How does a small helical protein grip a surface where positively charged lysines and arginines lie among acidic groups, aromatic rings and exposed backbone? That is the problem at this site on bacterial small ribosomal subunit protein uS8, where a binder must reconcile charge with shape.

Target sequence: MDKISNLIISIKNASNARKEYASVPFSKFKLEIAELLQKENYIKSVSKKGKKVKKTLELEISYNEDKSPKITDVKRVSKLSKRIYFGVKDIRTVKGGKGLLVLSTPKGILTDRQARKEGVGGEALFKIW

Starting minibinder, 63 residues: MTKKDLREMIRILEEIMQILRKMIDVLENPDEDGDNDDAIDMLQRQLRAYMFLFDEVLDRAAQ

Co-folded model of the target and the binder:
Amino acid sequence: MDKISNLIISIKNASNARKEYASVPFSKFKLEIAELLQKENYIKSVSKKGKKVKKTLELEISYNEDKSPKITDVKRVSKLSKRIYFGVKDIRTVKGGKGLLVLSTPKGILTDRQARKEGVGGEALFKIW
Amino acid sequence: MTKKDLREMIRILEEIMQILRKMIDVLENPDEDGDNDDAIDMLQRQLRAYMFLFDEVLDRAAQ
Repeated sequence: MDKISNLIISIKNASNARKEYASVPFSKFKLEIAELLQKENYIKSVSKKGKKVKKTLELEISYNEDKSPKITDVKRVSKLSKRIYFGVKDIRTVKGGKGLLVLSTPKGILTDRQARKEGVGGEALFKIW
Repeated sequence: MTKKDLREMIRILEEIMQILRKMIDVLENPDEDGDNDDAIDMLQRQLRAYMFLFDEVLDRAAQ
């Protein structure tokens, strides 16, 4: 399972199970994505745990006031078998603006809104809503 | 194709070259306290992003 799928599936499963935390093996790529999801209020906090070669990324899951998940679903877009890239003009809103697309761009890991603001396209990693 | 397009393509190639140099440095000077495969993975993703941008500029300039 690749790093993107490992991260997003773990978050989705923990959220559906109403867990407080999800934990995945650490990588800088996952950290960058997790920090973006925290900024967009899909997760509450991000922490790096453990030592050198056994580092983990601990994610505090965010819930609505009624205890329902803030995350409805997560869909992978670009896969190793077929990478999907969008130029800035081809980026579309997710769920009428209620969700977001996460992209890997020359300017870092960005949302669809950030990518349009920065005038860059990139690899469309996943959608979340 | 304009001089502006050529200058932008040169700028992107310079970024690509810097990324390749960083990858060489990681391979030659591995960090014993860090995850060197993780560092290479991050650089490879950045490289692919710049390669896509280069192709977009080239395609636009060729029209």

All structures and binding outcomes here are computed predictions, and none comes from an experiment. Each mutant is built on the running best, initially the starting design, and compared with it.

Phe52, on the binder's second helix, rests against target Tyr85, Phe86, Gly87, Gly121 and Gly122. Would Phe52→Met be worth keeping? No, predicted binding declines sharply. The mutant cannot be placed on the target with confidence, so its contacts are unknown. A flexible chain may be a poor substitute for a flat ring on this glycine-rich surface.

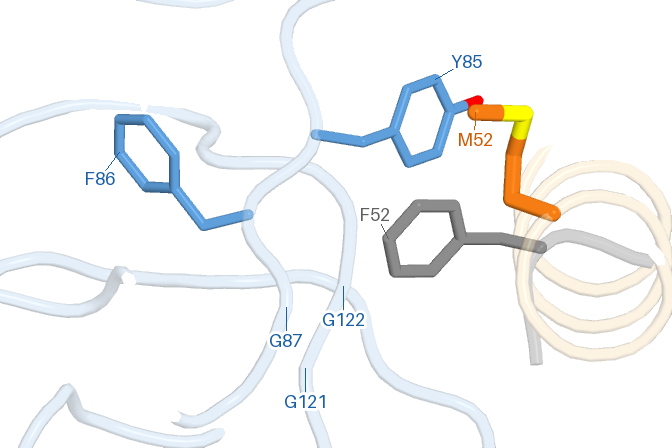
Phe52→Met, with the old side chain gray, the new one orange, and target Tyr85, Phe86, Gly87, Gly121 and Gly122 blue. Only one of the repeated predictions is pictured each time, with dashes for its possible hydrogen bonds; the text counts only contacts that most of the models share.

Binder Asp55, on the same helix, has no lasting contact with the target. Does Asp55→Ser compromise recognition? No, predicted recognition improves, and the replacement is kept. Serine makes no lasting contact either, so the contacts do not explain the gain.

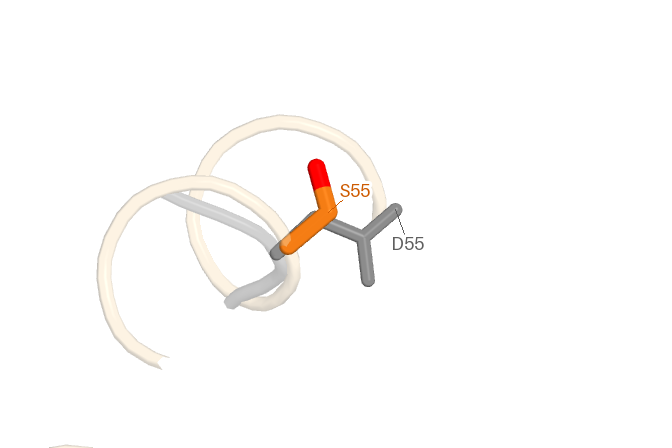
Asp55→Ser, with no target residue close enough to draw.

Binder Gly34 lies in a loop without a steady partner, while Tyr50 on the second helix leans on target Pro106. Does the Gly34→Glu + Tyr50→Trp mutant bind more tightly than the running best? Yes, it is predicted to, and both replacements are carried forward. Glu34 grazes target Val53 and Lys55, and Trp50 stays on the proline, although binder Asp38 loses its salt bridge to target Lys3. A broader ring or an acid near lysines could help, but neither can be credited alone.

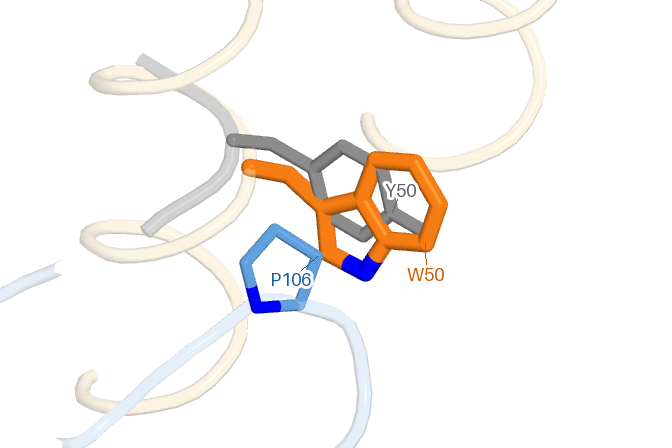
Tyr50→Trp beside target Pro106.

Arg48, on the binder's second helix, lies against target Arg83 despite their shared positive charge. Does Arg48→Ala reduce binding? Yes, it reduces predicted binding. Alanine only brushes target Tyr85, and binder Arg45 now sits near Arg83. The long side chain's packing probably outweighs the cost of its charge.

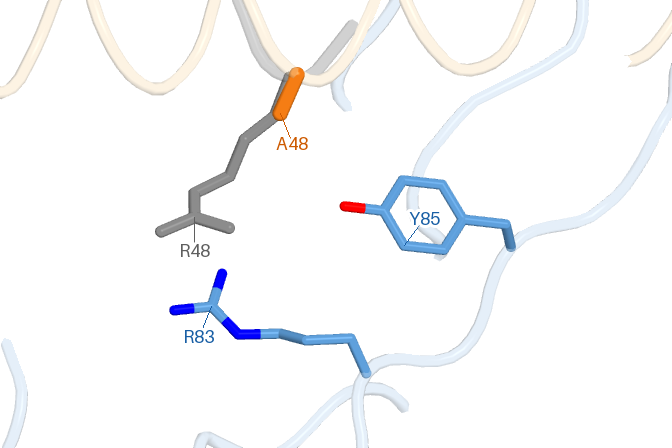
Arg48→Ala with target Arg83 and Tyr85.

Binder Asp38, early in the second helix, nestles against target Ser27 and Lys28 and hydrogen-bonds to the latter's backbone. Does Asp38→Glu impair binding? Yes, modelled binding is severely impaired. Glutamate hydrogen-bonds to target Ser27 and the backbone of Lys28 and Phe29, but binder Asp41 loses its salt bridge to target Lys3, and binder Arg45 acquires new neighbours. The extra length may shift the helix, though the contacts hardly explain so large a loss.

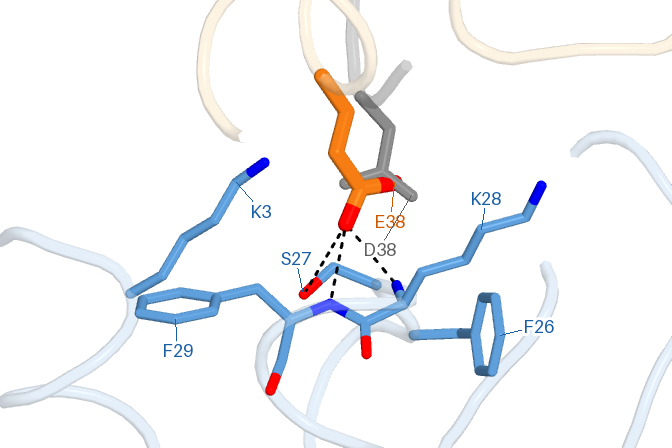
Arg-free Asp38→Glu close-up with target Lys3, Phe26, Ser27, Lys28 and Phe29.

With binder Arg48 still against target Arg83, is binding lower or higher after Arg48→Pro? Far lower, in the prediction. Like alanine, proline just skims target Tyr85. It also lacks the backbone amide hydrogen that a helix relies on, which probably explains why it fares worse.

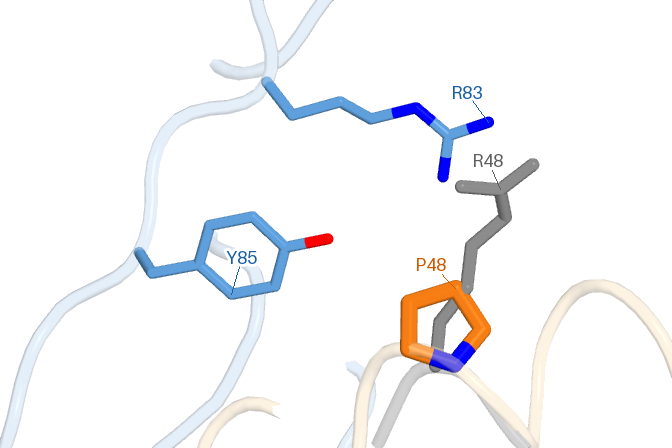
Arg48→Pro with target Arg83 and Tyr85.

Leu53, on the binder's second helix, joins Trp50 in covering target Pro106. Would Leu53→Lys be worth keeping? No, computed binding declines. Lysine scarcely reaches the proline, and the return of the salt bridge from binder Asp38 to target Lys3 does not compensate. The nonpolar proline ring seems to prefer a branched hydrocarbon to a charged chain.

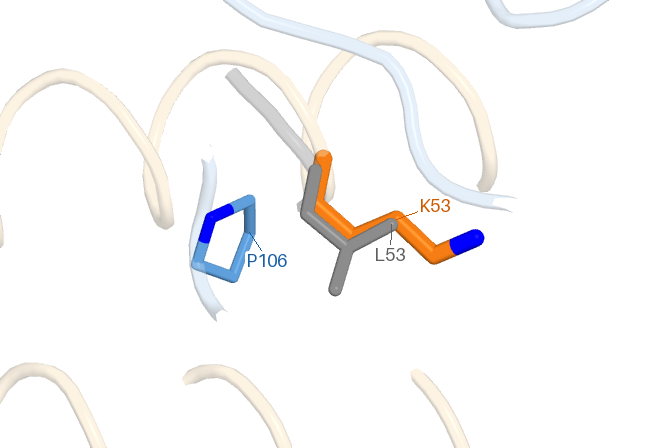
Leu53→Lys beside target Pro106.

Binder Arg45, midway along the second helix, touches target Phe29. Does Arg45→Tyr compromise recognition? No, modelled recognition improves, and this mutant becomes the running best. Tyrosine fits against target Ile4, Phe29, Glu123 and Leu125, suggesting that its ring fills a largely nonpolar patch. Binder Arg48 also gains a salt bridge to target Glu123, and binder Asp38 adds bonds to target Lys3 and Ser27.

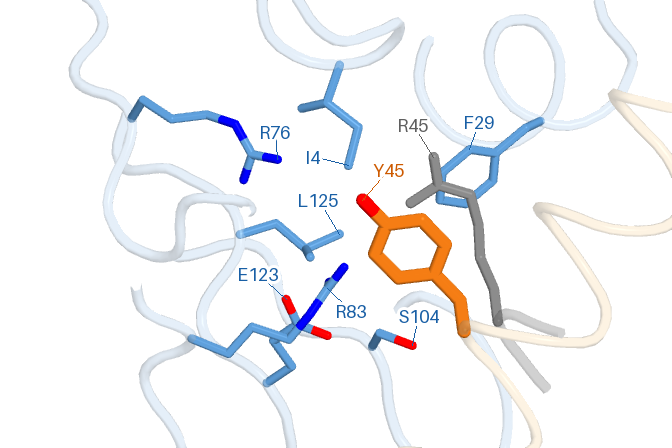
Arg45→Tyr among target residues including Ile4, Phe29, Glu123 and Leu125.

Binder Tyr45 now occupies that patch. Does the Tyr45→Asp mutant bind more tightly than the running best? No; predicted binding is weaker. Aspartate still meets target Phe29 and hydrogen-bonds to Ser104, but sits near the negative Glu123, which loses its salt bridge to binder Arg48. Lost nonpolar contact and charge repulsion are both likely costs.

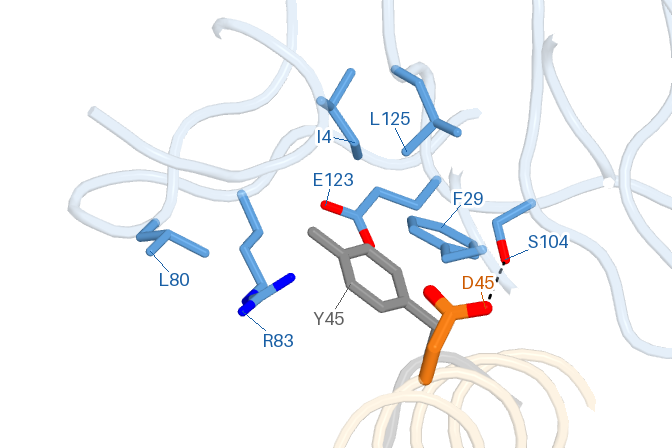
Tyr45→Asp among target residues including Phe29, Ser104 and Glu123.

The ring of binder Phe52 spans target Tyr85 through Gly87, along with Gly121 and Gly122. Does Phe52→Leu reduce binding? Yes, it greatly reduces computed binding. Leucine reaches only Tyr85 and Gly122, and a new salt bridge from binder Glu34 to target Lys55 cannot make up the difference. Being hydrophobic is apparently not enough here.

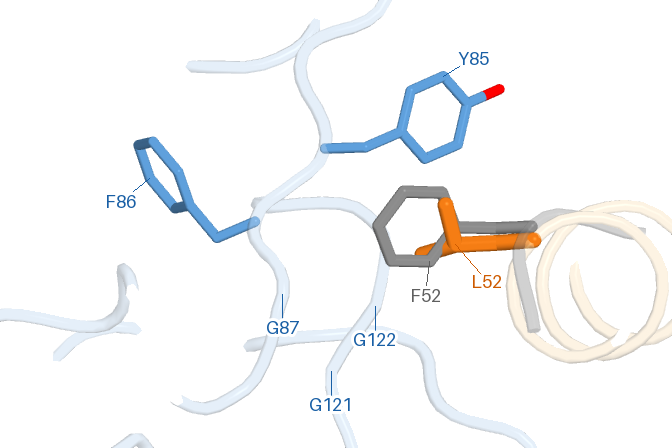
Phe52→Leu with target Tyr85, Phe86, Gly87, Gly121 and Gly122.

Binder Asp38 bonds to target Lys3, Ser27 and the Lys28 backbone, while Met42, a helical turn along, lies on target Lys28 and Phe29. Does Asp38→Ser + Met42→Ile impair binding? Yes, predicted binding is impaired. Isoleucine keeps methionine's partners and serine keeps the backbone bond, but the bonds to Lys3 and Ser27 vanish, as does the bridge from binder Arg48 to target Glu123. The missing carboxylate is a plausible cause, though neither replacement is tried alone.

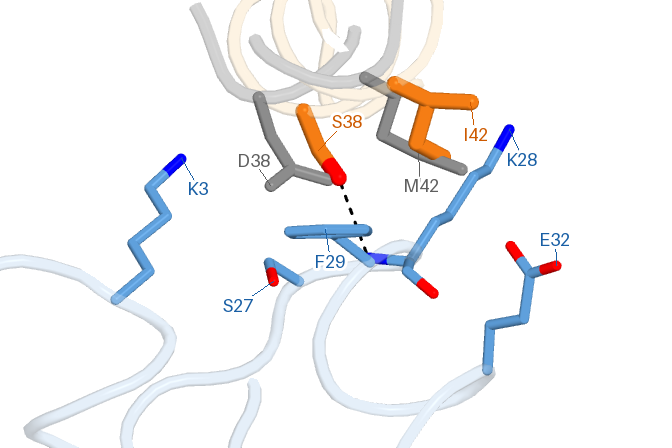
Asp38→Ser + Met42→Ile with target Lys3, Ser27, Lys28, Phe29 and Glu32.

Asp41, on the binder's second helix, forms a salt bridge with target Lys3. Is binding lower or higher after Asp41→Leu? Higher, as modelled, and the replacement is kept. Leucine settles against target Lys3 and Phe29. Trading an ion pair for nonpolar contact may pay because binder Asp35 and Asp38 can satisfy the lysine's charge.

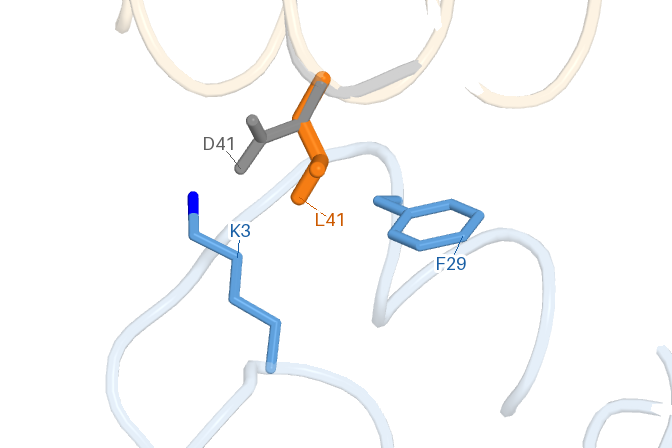
Asp41→Leu with target Lys3 and Phe29.

Binder Asp38 now bonds to target Lys3, Ser27 and the backbone of Lys28 and Phe29. Would Asp38→Tyr be worth keeping? No, predicted binding falls steeply. Tyrosine touches target Lys3, Ser27, Phe29 and Lys30 but makes none of those bonds. Binder Asp33 and Asp35 also lose their salt bridges to target Lys52 and Lys3, suggesting that the bulky ring dislodges the adjoining loop.

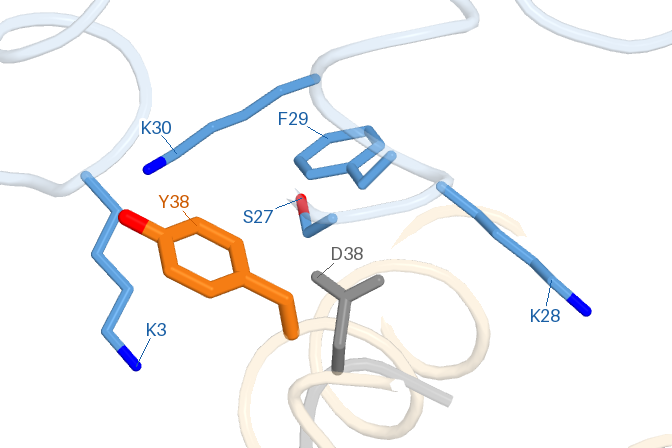
Asp38→Tyr with target Lys3, Ser27, Lys28, Phe29 and Lys30.

Binder Leu41 rests on target Lys3 and Phe29. Does Leu41→Glu compromise recognition? No, computed recognition is about the same, and leucine stays. Glutamate forms a salt bridge with Lys3 while binder Asp35 loses its own. Since this longer acid does about as well as leucine, the position appears not to demand a hydrophobic residue.

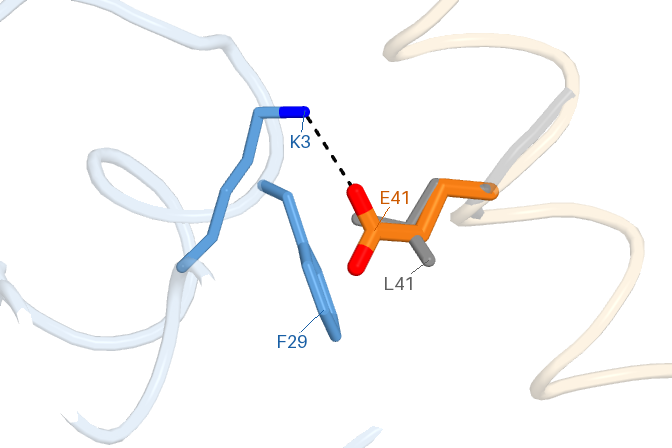
Leu41→Glu with target Lys3 and Phe29.

In the binder's loop, Glu34 now pairs with target Lys28. Does the Glu34→Leu mutant bind more tightly than the running best? No, predicted binding is essentially unchanged, so glutamate remains. Leucine finds no steady partner, which suggests that the salt bridge contributes little, as is common for ion pairs exposed to water.

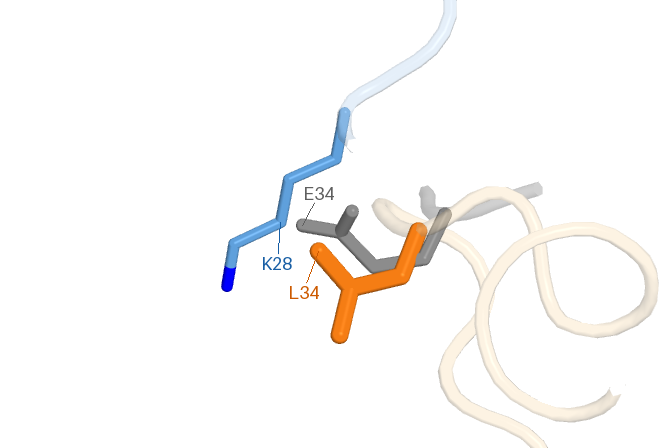
Glu34→Leu with target Lys28.

Binder Trp50 lies over target Pro106. Does Trp50→Ile reduce binding? Yes, it reduces modelled binding. Isoleucine still touches the proline, so the difference may lie in the quality of contact: an aromatic face can stack on a proline ring in a way that an aliphatic chain cannot.

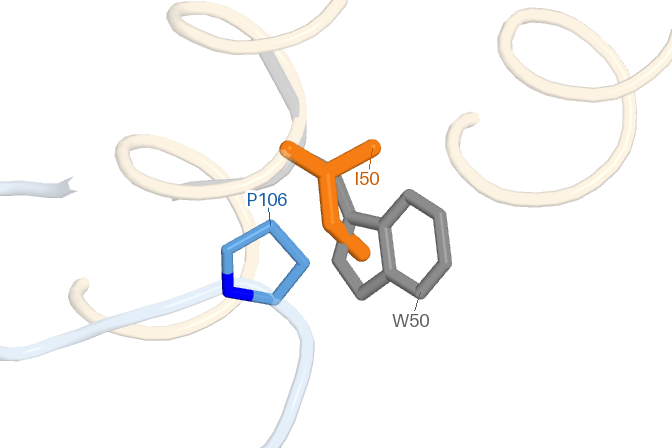
Trp50→Ile beside target Pro106.

Binder Phe52 still covers the glycine-rich patch beside target Tyr85 and Phe86. Does Phe52→Trp impair binding? Yes, predicted binding is impaired, though less than with methionine or leucine. Tryptophan keeps all of phenylalanine's partners. Elsewhere, binder Tyr45 gains a hydrogen bond to target Arg76, and binder Asp33 trades its bridge to target Lys52 for a backbone hydrogen bond with Lys55. The larger ring probably suits the surface but nudges the binder out of register.

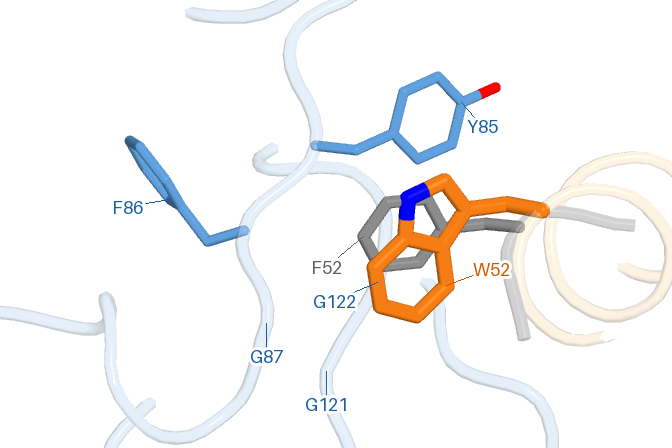
Phe52→Trp with target Tyr85, Phe86, Gly87, Gly121 and Gly122.

Binder Asp38 bonds to target Lys3 and the stretch from Ser27 to Phe29, while binder Leu41 touches Lys3 and Phe29. Is binding lower or higher after Asp38→Lys + Leu41→Ile? Much lower, as computed. The new lysine touches target Phe26 and Ser27, bonding to the former's backbone, isoleucine has no steady contact, and binder Asp33 and Asp35 lose their salt bridges. Charge reversal near Lys3 is a likely cause, but isoleucine may share the blame.

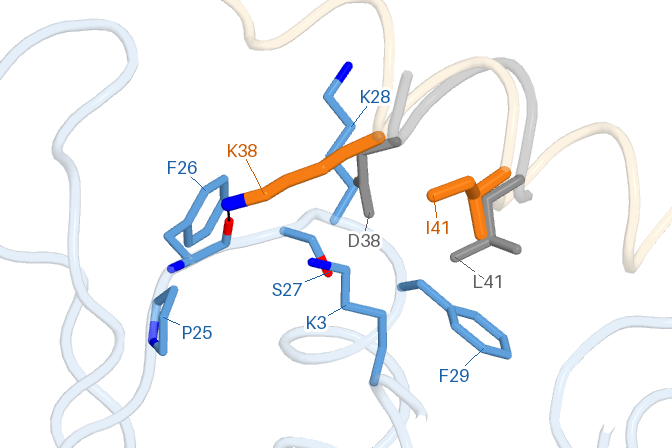
Asp38→Lys + Leu41→Ile with target Lys3 and Pro25 through Phe29.

Binder Met42 lies across target Lys28 and Phe29. Would Met42→Glu be worth keeping? No, predicted binding declines. Glutamate still touches Phe29 but approaches target Glu32, and binder Glu34, Asp38 and Leu41 each lose contact with Lys28 or Phe29 in some form. Repulsion between the acids probably unsettles this end of the interface.

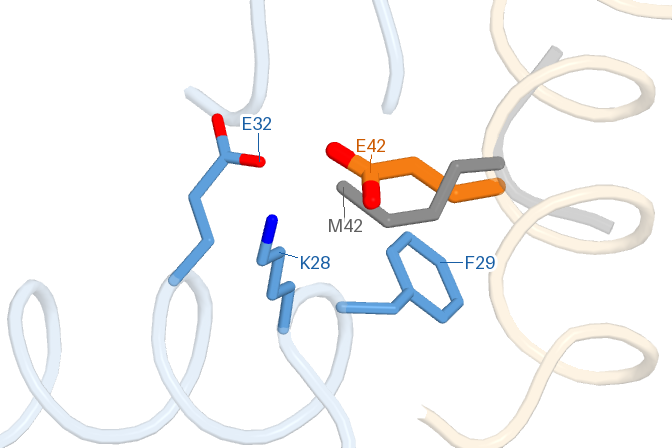
Met42→Glu with target Lys28, Phe29 and Glu32.

The best design overall carries Gly34→Glu + Asp41→Leu + Arg45→Tyr + Tyr50→Trp + Asp55→Ser. It is predicted to bind far better than the start, with a confidently modelled interface.

Final sequence: MTKKDLREMIRILEEIMQILRKMIDVLENPDEDEDNDDAILMLQYQLRAWMFLFSEVLDRAAQ

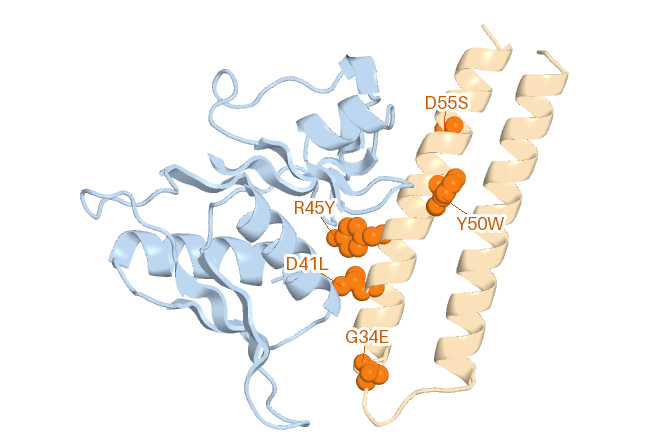
The final complex, with the target pale blue, the binder pale orange and the side chains that differ from the start as orange spheres.

The predictions favor a helix anchored by binder Asp38 and Phe52. Position 38 wants a short acid that engages target Lys3, Ser27 and the adjoining backbone. Position 52 wants a phenyl ring on the glycine-rich patch, with tryptophan worse and leucine or methionine far worse.

Around these anchors, they favor binder Tyr45 against target Ile4, Phe29 and Leu125, an uncharged Met42 against target Lys28 and Phe29, and a long Arg48 reaching target Arg83 and Glu123. Target Pro106 is best covered by an aromatic residue at binder position 50 and a nonpolar one at 53. Binder position 41 accepts leucine or glutamate, as does 34, and serine is favored over aspartate at 55 for no evident reason.

What to avoid, by these predictions, is extra length, bulk or positive charge at binder position 38, acids at 42 or 45 where they face target glutamates, lysine at 53, and alanine or a helix-breaking proline at 48.